Editing a nanobody against a Burkholderiales DUF2288 protein

A phenylalanine juts from a helix of the target, a DUF2288 domain-containing protein from Burkholderiales, with an arginine next door and small alanines about a turn further along. That patch was the modelled binding site of a 118-residue nanobody.

The target sequence: MSKLQLTATDILRSRLNQETARLPFAELFRHFAAGSVVLVADGLDLVEVAVQFSQDNKTQVAQWMESGKIARASDQDAQKWVDQAQELWAVVVSPWVLVQENKASA

The starting nanobody: QVQLVETGGGLVQPGGSLKLSCAASGSISSLSLMGWYRQAPGKQRELVATMLRGGAIESEDSVKGRFTISRDNAKNTVYLQMNSLKPEDTAVYYCNALLRSDTLIDYWGQGTQVTVSS

All structures and binding effects here were predicted by computer, and none was measured at the bench. Numbering runs sequentially along each chain and follows no antibody scheme.

At the start, binder L33 in CDR1 and T50, L52, A56 and E58 in CDR2 surrounded that phenylalanine, target F29. From CDR3, N96 hydrogen-bonded to target R30, D106 formed a salt bridge with it, and S101 made a backbone hydrogen bond with target A34. Each design was made from, and compared with, the best one so far, which I call the parent.

The first design, L33->E in CDR1, was predicted to bind less avidly than the parent and was dropped. The leucine had rested against target F29, R30 and A33, while the glutamate version could not be placed reliably. Burying a carboxylate against a ring and a methyl group probably cost more than the nearby arginine could repay.

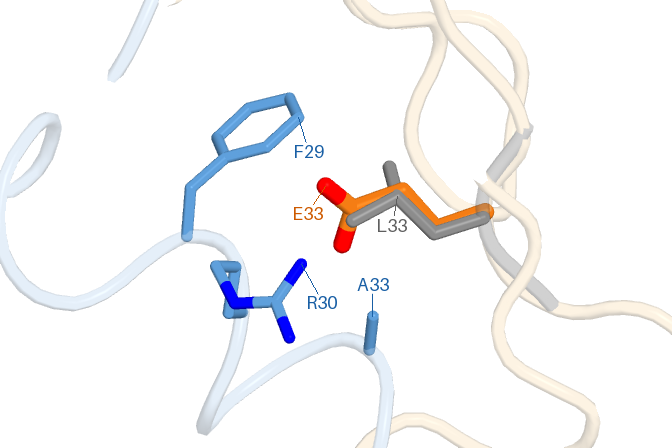
L33->E laid onto the parent's pose, with the old side chain gray, the new one orange, and target F29, R30 and A33 blue. Each close-up shows one of several predicted models, with close polar atoms joined by dashes; the text goes by what most predictions agree on, which may be fewer bonds.

With R100->G in CDR3, predicted binding stayed about level, so the parent was kept. The arginine had sat near the like-charged target R72. Glycine removed that pairing but only grazed target A33 and A34, and binder L98 lost its packing against target A33. Any relief from repulsion may have been small or offset.

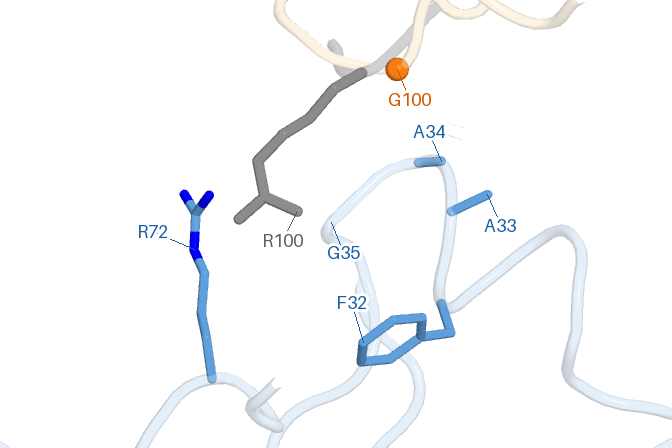
R100->G beside target F32, A33, A34, G35 and R72.

The bottom line on I57->W in CDR2 was poorer predicted binding, and it was set aside. The isoleucine had only brushed target F29 and V82, and the tryptophan design had no dependable pose. Such light contacts don't explain the loss, though the bulky indole may have been hard to accommodate.

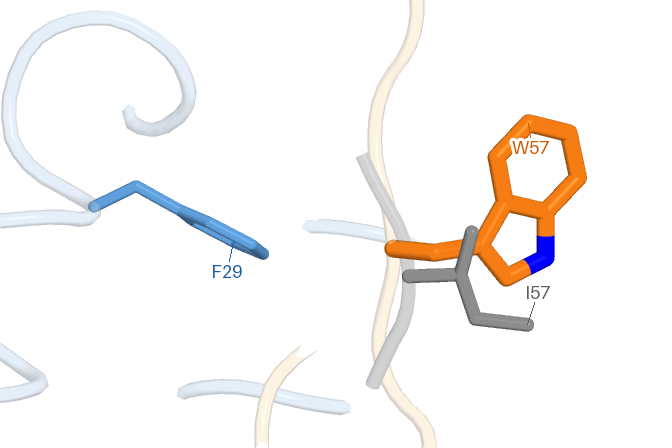
I57->W beside target F29.

For G54->V, also in CDR2, modelled engagement with the target faded, and glycine stayed. It had lain just within reach of target D75, whereas the valine design found no convincing placement. Glycine allows backbone angles that a branched residue resists, so the loop's turn may have suffered.

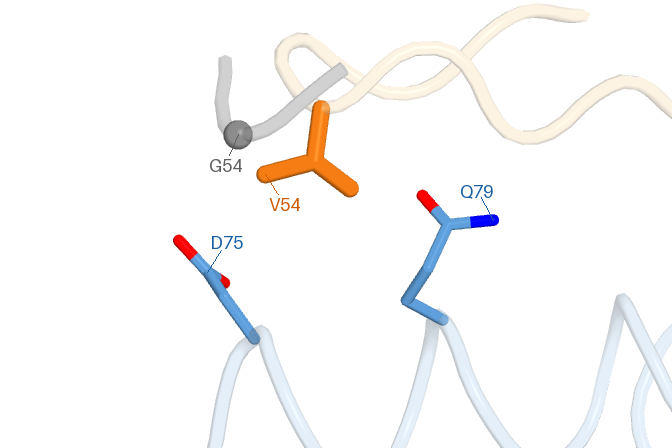
G54->V near target D75 and Q79.

Together, L52->F in CDR2 and L98->I in CDR3 were predicted to disfavor binding, and neither was kept. Binder L52 had nestled against target F29, F32 and A33, and L98 against target R30 and A33. No trustworthy pose emerged. Both replacements were hydrophobic, which suggests a problem of shape at one position or both.

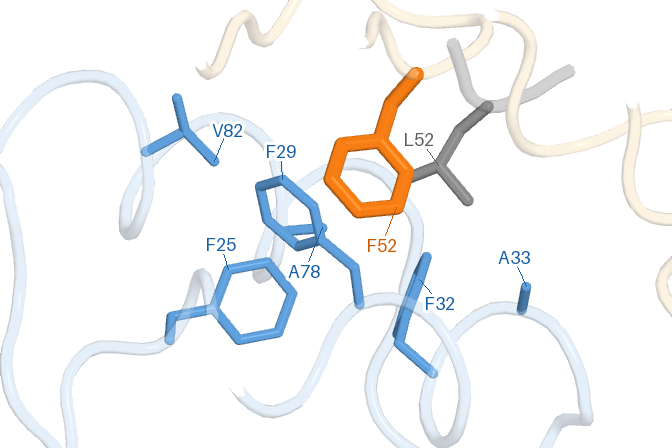
L52->F among target F25, F29, F32, A33, A78 and V82.

The design with E58->Q in CDR2 and R100->E in CDR3 was expected to bind far more avidly, and it became the parent. E58 had leaned on target A26 and F29; glutamine kept the ring contact and hydrogen-bonded to the A26 backbone. E100 only skimmed target A33, A34 and G35, but reversed the charge that had been near target R72. Binder Y37 gained a hydrogen bond to target R30, while binder L33 eased off R30 and binder A56 off F29. An amide able to donate a hydrogen bond and a better charge match could both have helped.

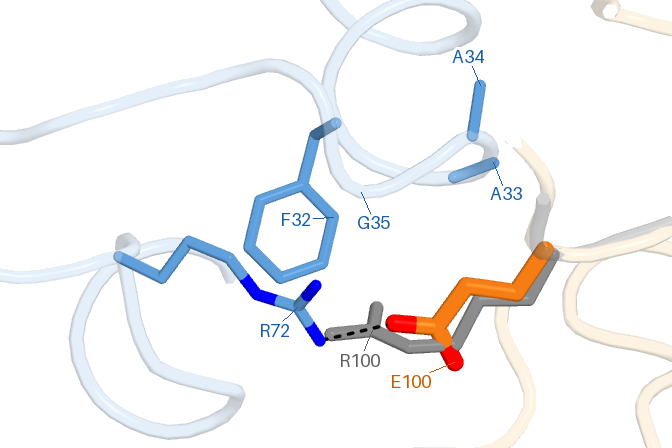
R100->E beside target F32, A33, A34, G35 and R72.

With A56->I in CDR2, computed binding fell sharply, and the edit was discarded. In this parent the alanine sat against target Q79, and isoleucine reached target F29, D75, A78 and V82 as well. The extra contact may have amounted to crowding, with a greasy group pressed against an aspartate.

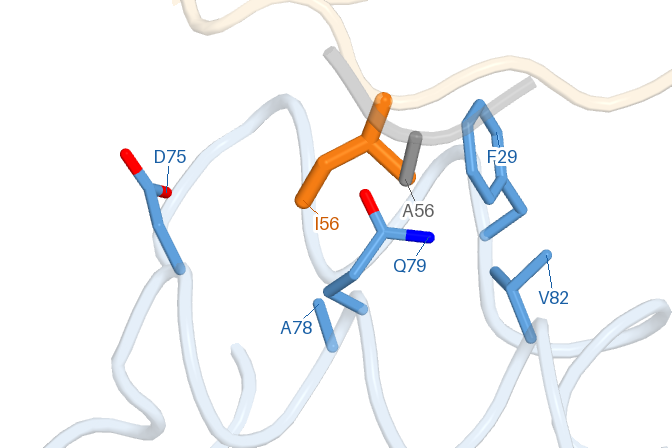
A56->I among target F29, D75, A78, Q79 and V82.

For the CDR3 pair L99->K and D102->G, the verdict was improved predicted binding, and both were carried forward. Position 99 grazed target A33 and A34 before and after. D102 had made no lasting contact, but glycine formed a backbone hydrogen bond with target A34. Binder E100 settled against target G35 and binder L104 against target R30 and H31, while binder Y37 and N96 gave up their hydrogen bonds to R30. Glycine plausibly let the loop lie closer, though neither edit was tried alone.

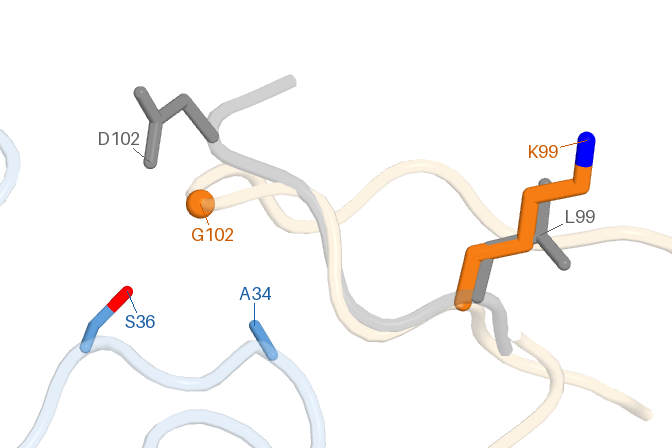
D102->G and L99->K with target A34 and S36.

With L52->Y and Q58->R in CDR2, modelled engagement faded badly, and the parent stood. Tyrosine kept the leucine's contacts and added a hydrogen bond to target D75. Arginine lost the backbone bond to target A26 and hardly met F29. Binder A56 shifted from target Q79 to F29, and binder Y37 regained its bond to target R30. The new bonds apparently could not make up for extra bulk at 52, lost contact at 58, or both.

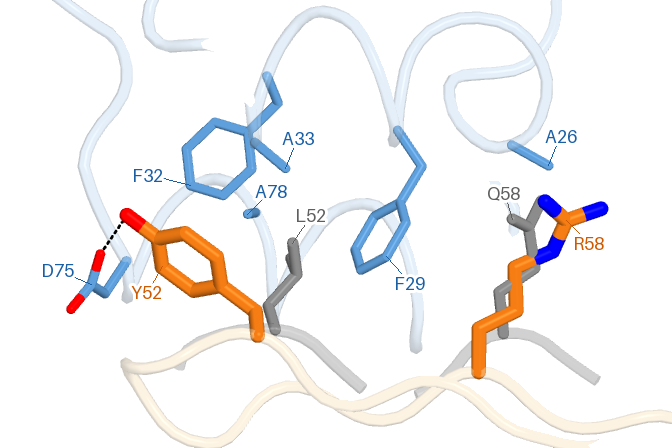
L52->Y and Q58->R with target A26, F29, F32, A33, D75 and A78.

A56->K in CDR2 strongly disfavored binding in the prediction and was dropped. The alanine had rested on target Q79, and the lysine design gave no reliable pose. As with isoleucine, the simplest reading was too little room for a larger side chain.

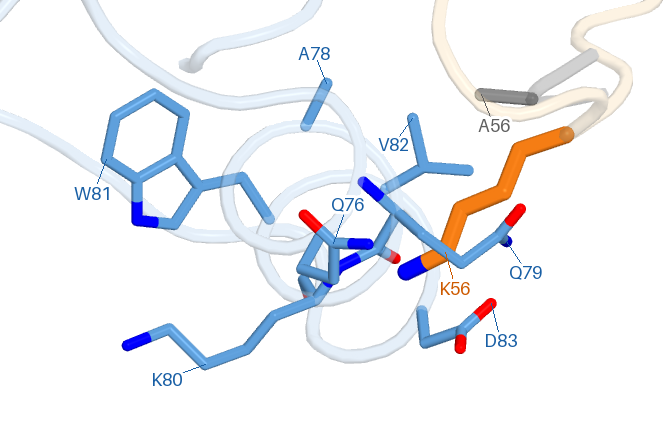
A56->K laid onto the parent's pose, near target residues including A78, Q79, V82 and D83.

The binder with I57->N in CDR2 and K99->M in CDR3 was expected to bind about as avidly as the parent, which was retained. Position 57 still just brushed target F29 and V82, and position 99 target A33 and A34, which may explain their tolerance. Binder Q58 lost its hydrogen bond to target A26, so that bond may not have been essential.

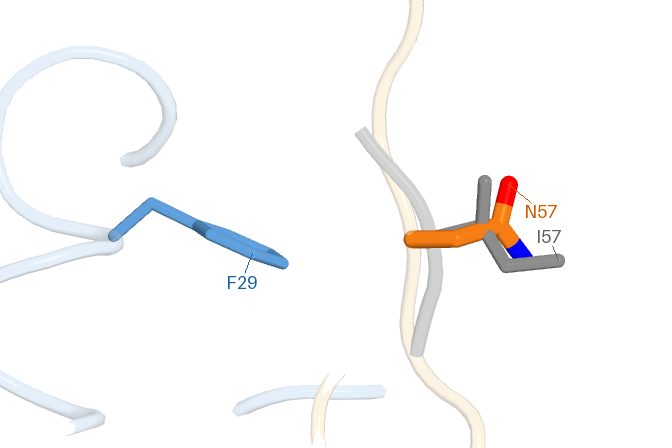
I57->N beside target F29.

With G54->H in CDR2, predicted binding fell steeply, so glycine remained. Histidine lay against target D75, which glycine had scarcely reached. Two quite different side chains had now fared worse here, consistent with a turn that needed glycine's flexibility or small size.

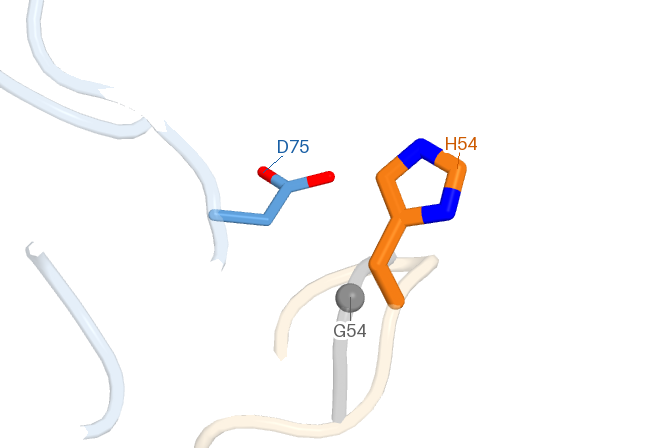
G54->H beside target D75.

The upshot of L52->S in CDR2 with L98->R in CDR3 was much poorer predicted binding, and both were rejected. Between them the leucines had covered target F29, F32, A33 and A34, and the new design could not be positioned with confidence. A small hydroxyl and a long cation probably made a poor cover for this nonpolar patch, though their effects could not be separated.

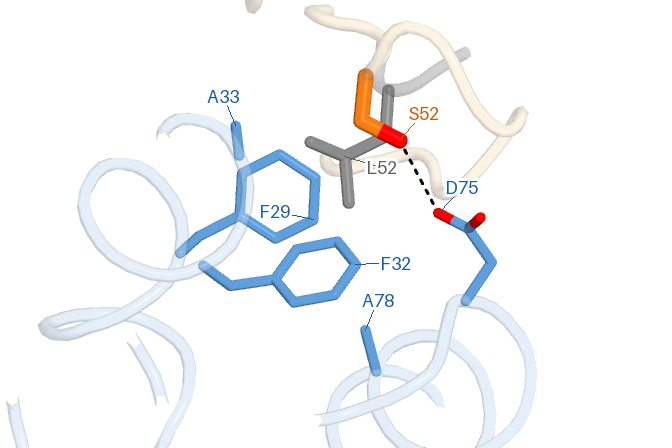
L52->S with target F29, F32, A33, D75 and A78.

For S101->R plus D106->Q in CDR3, computed engagement weakened greatly, and the parent was unchanged. Position 101 lost its backbone hydrogen bond with target A34, and neutral glutamine could not replace the aspartate's salt bridge to target R30. Each made only glancing contact afterward, and either loss could have loosened the loop.

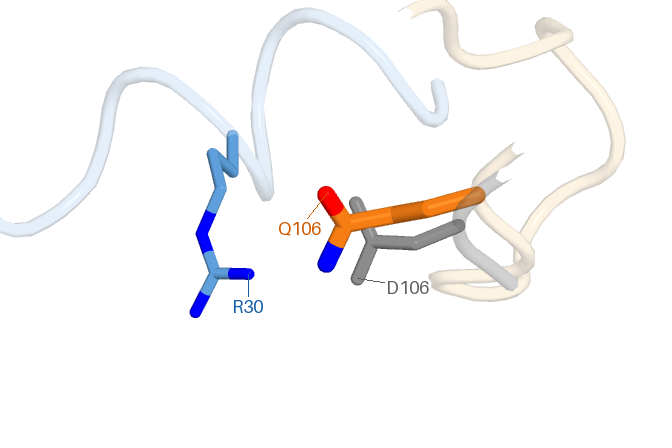
D106->Q beside target R30.

L98->F with E100->D in CDR3 was predicted to disfavor binding heavily and was not kept. The leucine had covered target A33 and A34, whereas phenylalanine met R30 and A33. The shorter acid lost the glutamate's close fit against target A34 and G35. Binder Y37 picked up a hydrogen bond to target R30, but binder S101 lost its backbone bond with target A34, suggesting a displaced loop.

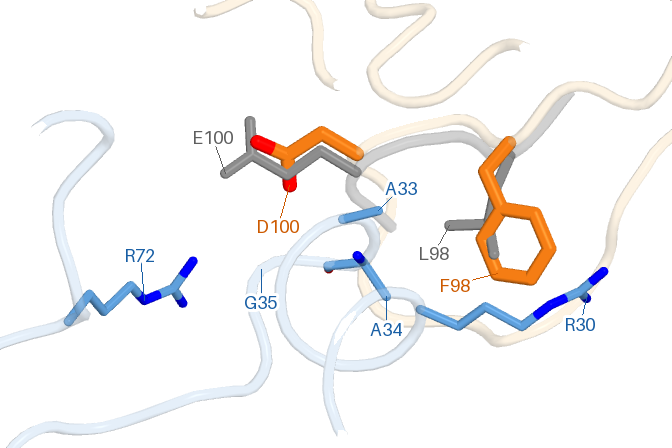
L98->F and E100->D with target R30, A33, A34, G35 and R72.

The binder with Q58->Y in CDR2 and G102->N in CDR3 was predicted to bind far less avidly and was set aside. In the parent, Q58 had engaged target A26 and F29, and G102 the backbone of target A34. With no credible new pose, crowding at 58 and a less flexible loop at 102 remained guesses.

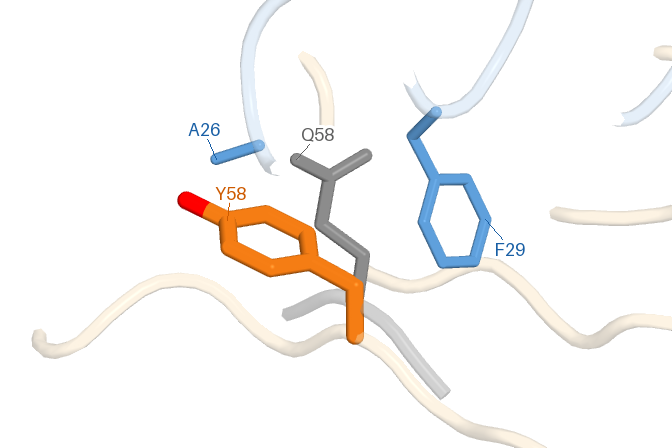
Q58->Y laid onto the parent's pose, beside target A26 and F29.

With S32->G in CDR1, predicted binding rose, and this design became the parent. Serine had rested on target A33 and hydrogen-bonded to its backbone, while glycine hardly touched it. Binder E100 also eased off target G35. These lost contacts don't explain a gain, though glycine may have relieved strain in CDR1.

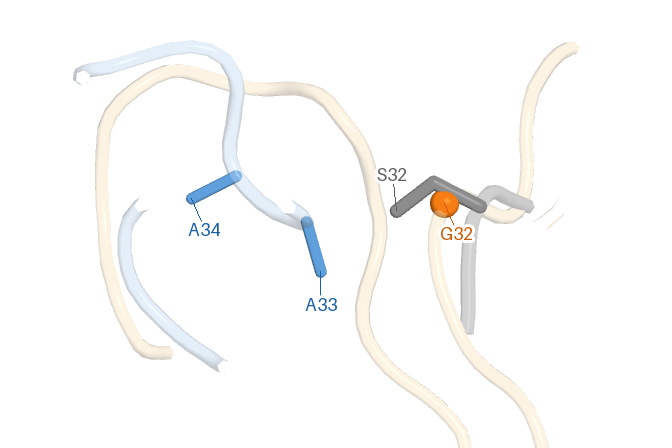
S32->G beside target A33 and A34.

The bottom line on A56->I in CDR2 with N96->Y in CDR3 was far poorer predicted binding, and neither was adopted. Isoleucine again reached beyond target Q79 to F29, D75 and A78. Tyrosine lay along target R30 and hydrogen-bonded to it, where asparagine had only grazed it. A56->I had been very costly alone, so the tyrosine was not necessarily harmful, but it provided no rescue.

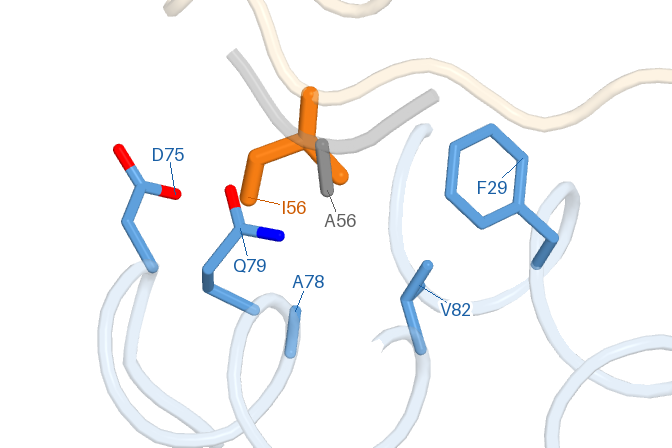
A56->I with target F29, D75, A78, Q79 and V82.

With Q58->N in CDR2 and L98->F in CDR3, modelled engagement dropped a long way, and the parent stayed. The shorter amide touched target A26 and F29 without the backbone hydrogen bond. Phenylalanine met target R30, A33 and A34 just as leucine had, yet binder S101 and G102 lost their backbone bonds with A34, and binder L104 came off R30. Both designs containing F98 lost the S101 bond, hinting that the ring pushed CDR3 out of place, although that edit was never isolated.

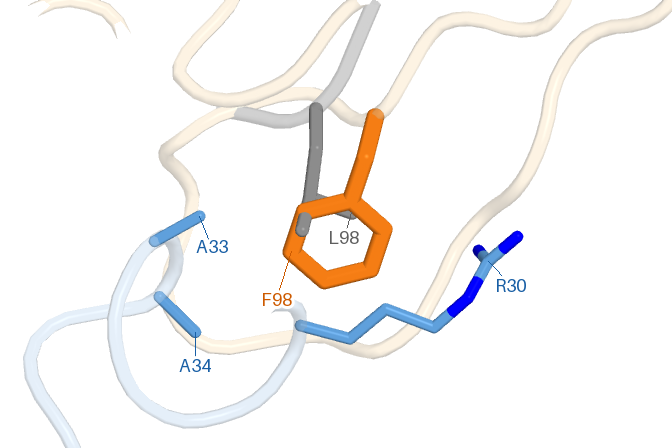
L98->F with target R30, A33 and A34.

The best design overall carried S32->G, E58->Q, L99->K, R100->E and D102->G. It was predicted to bind far better than the starting nanobody, with a confidently modelled interface.

Its sequence: QVQLVETGGGLVQPGGSLKLSCAASGSISSLGLMGWYRQAPGKQRELVATMLRGGAIQSEDSVKGRFTISRDNAKNTVYLQMNSLKPEDTAVYYCNALKESGTLIDYWGQGTQVTVSS

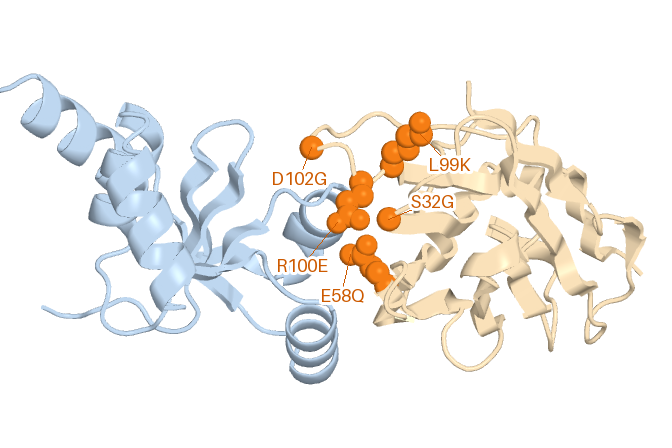
The whole final complex, with the target pale blue, the binder pale orange, and side chains that differ from the start as orange spheres.

For this target, the predictions favored medium-sized hydrophobic side chains over the helix bearing F29, F32, A33 and A34, supplied by binder leucines 33, 52 and 98. At the edge of that patch they favored glutamine at binder 58, against target A26 and F29. In CDR3, the preferred arrangement had binder D106 paired with target R30, binder L104 against target R30 and H31, and glutamate at binder 100. The backbones of binder S101 and G102 bonded to target A34, with G102 also reaching target S36. Many of these preferences came from paired edits, so they describe a combination more firmly than any one residue.

The predictions also favored keeping the binder small in places, with glycine at 32, 54 and 102 and alanine at 56. They argued against an acid at 33, tryptophan at 57, larger residues at 54 or 56, and designs that traded away the central leucines or broke CDR3's salt bridge and backbone bonds, even when a bulkier side chain touched more of the target.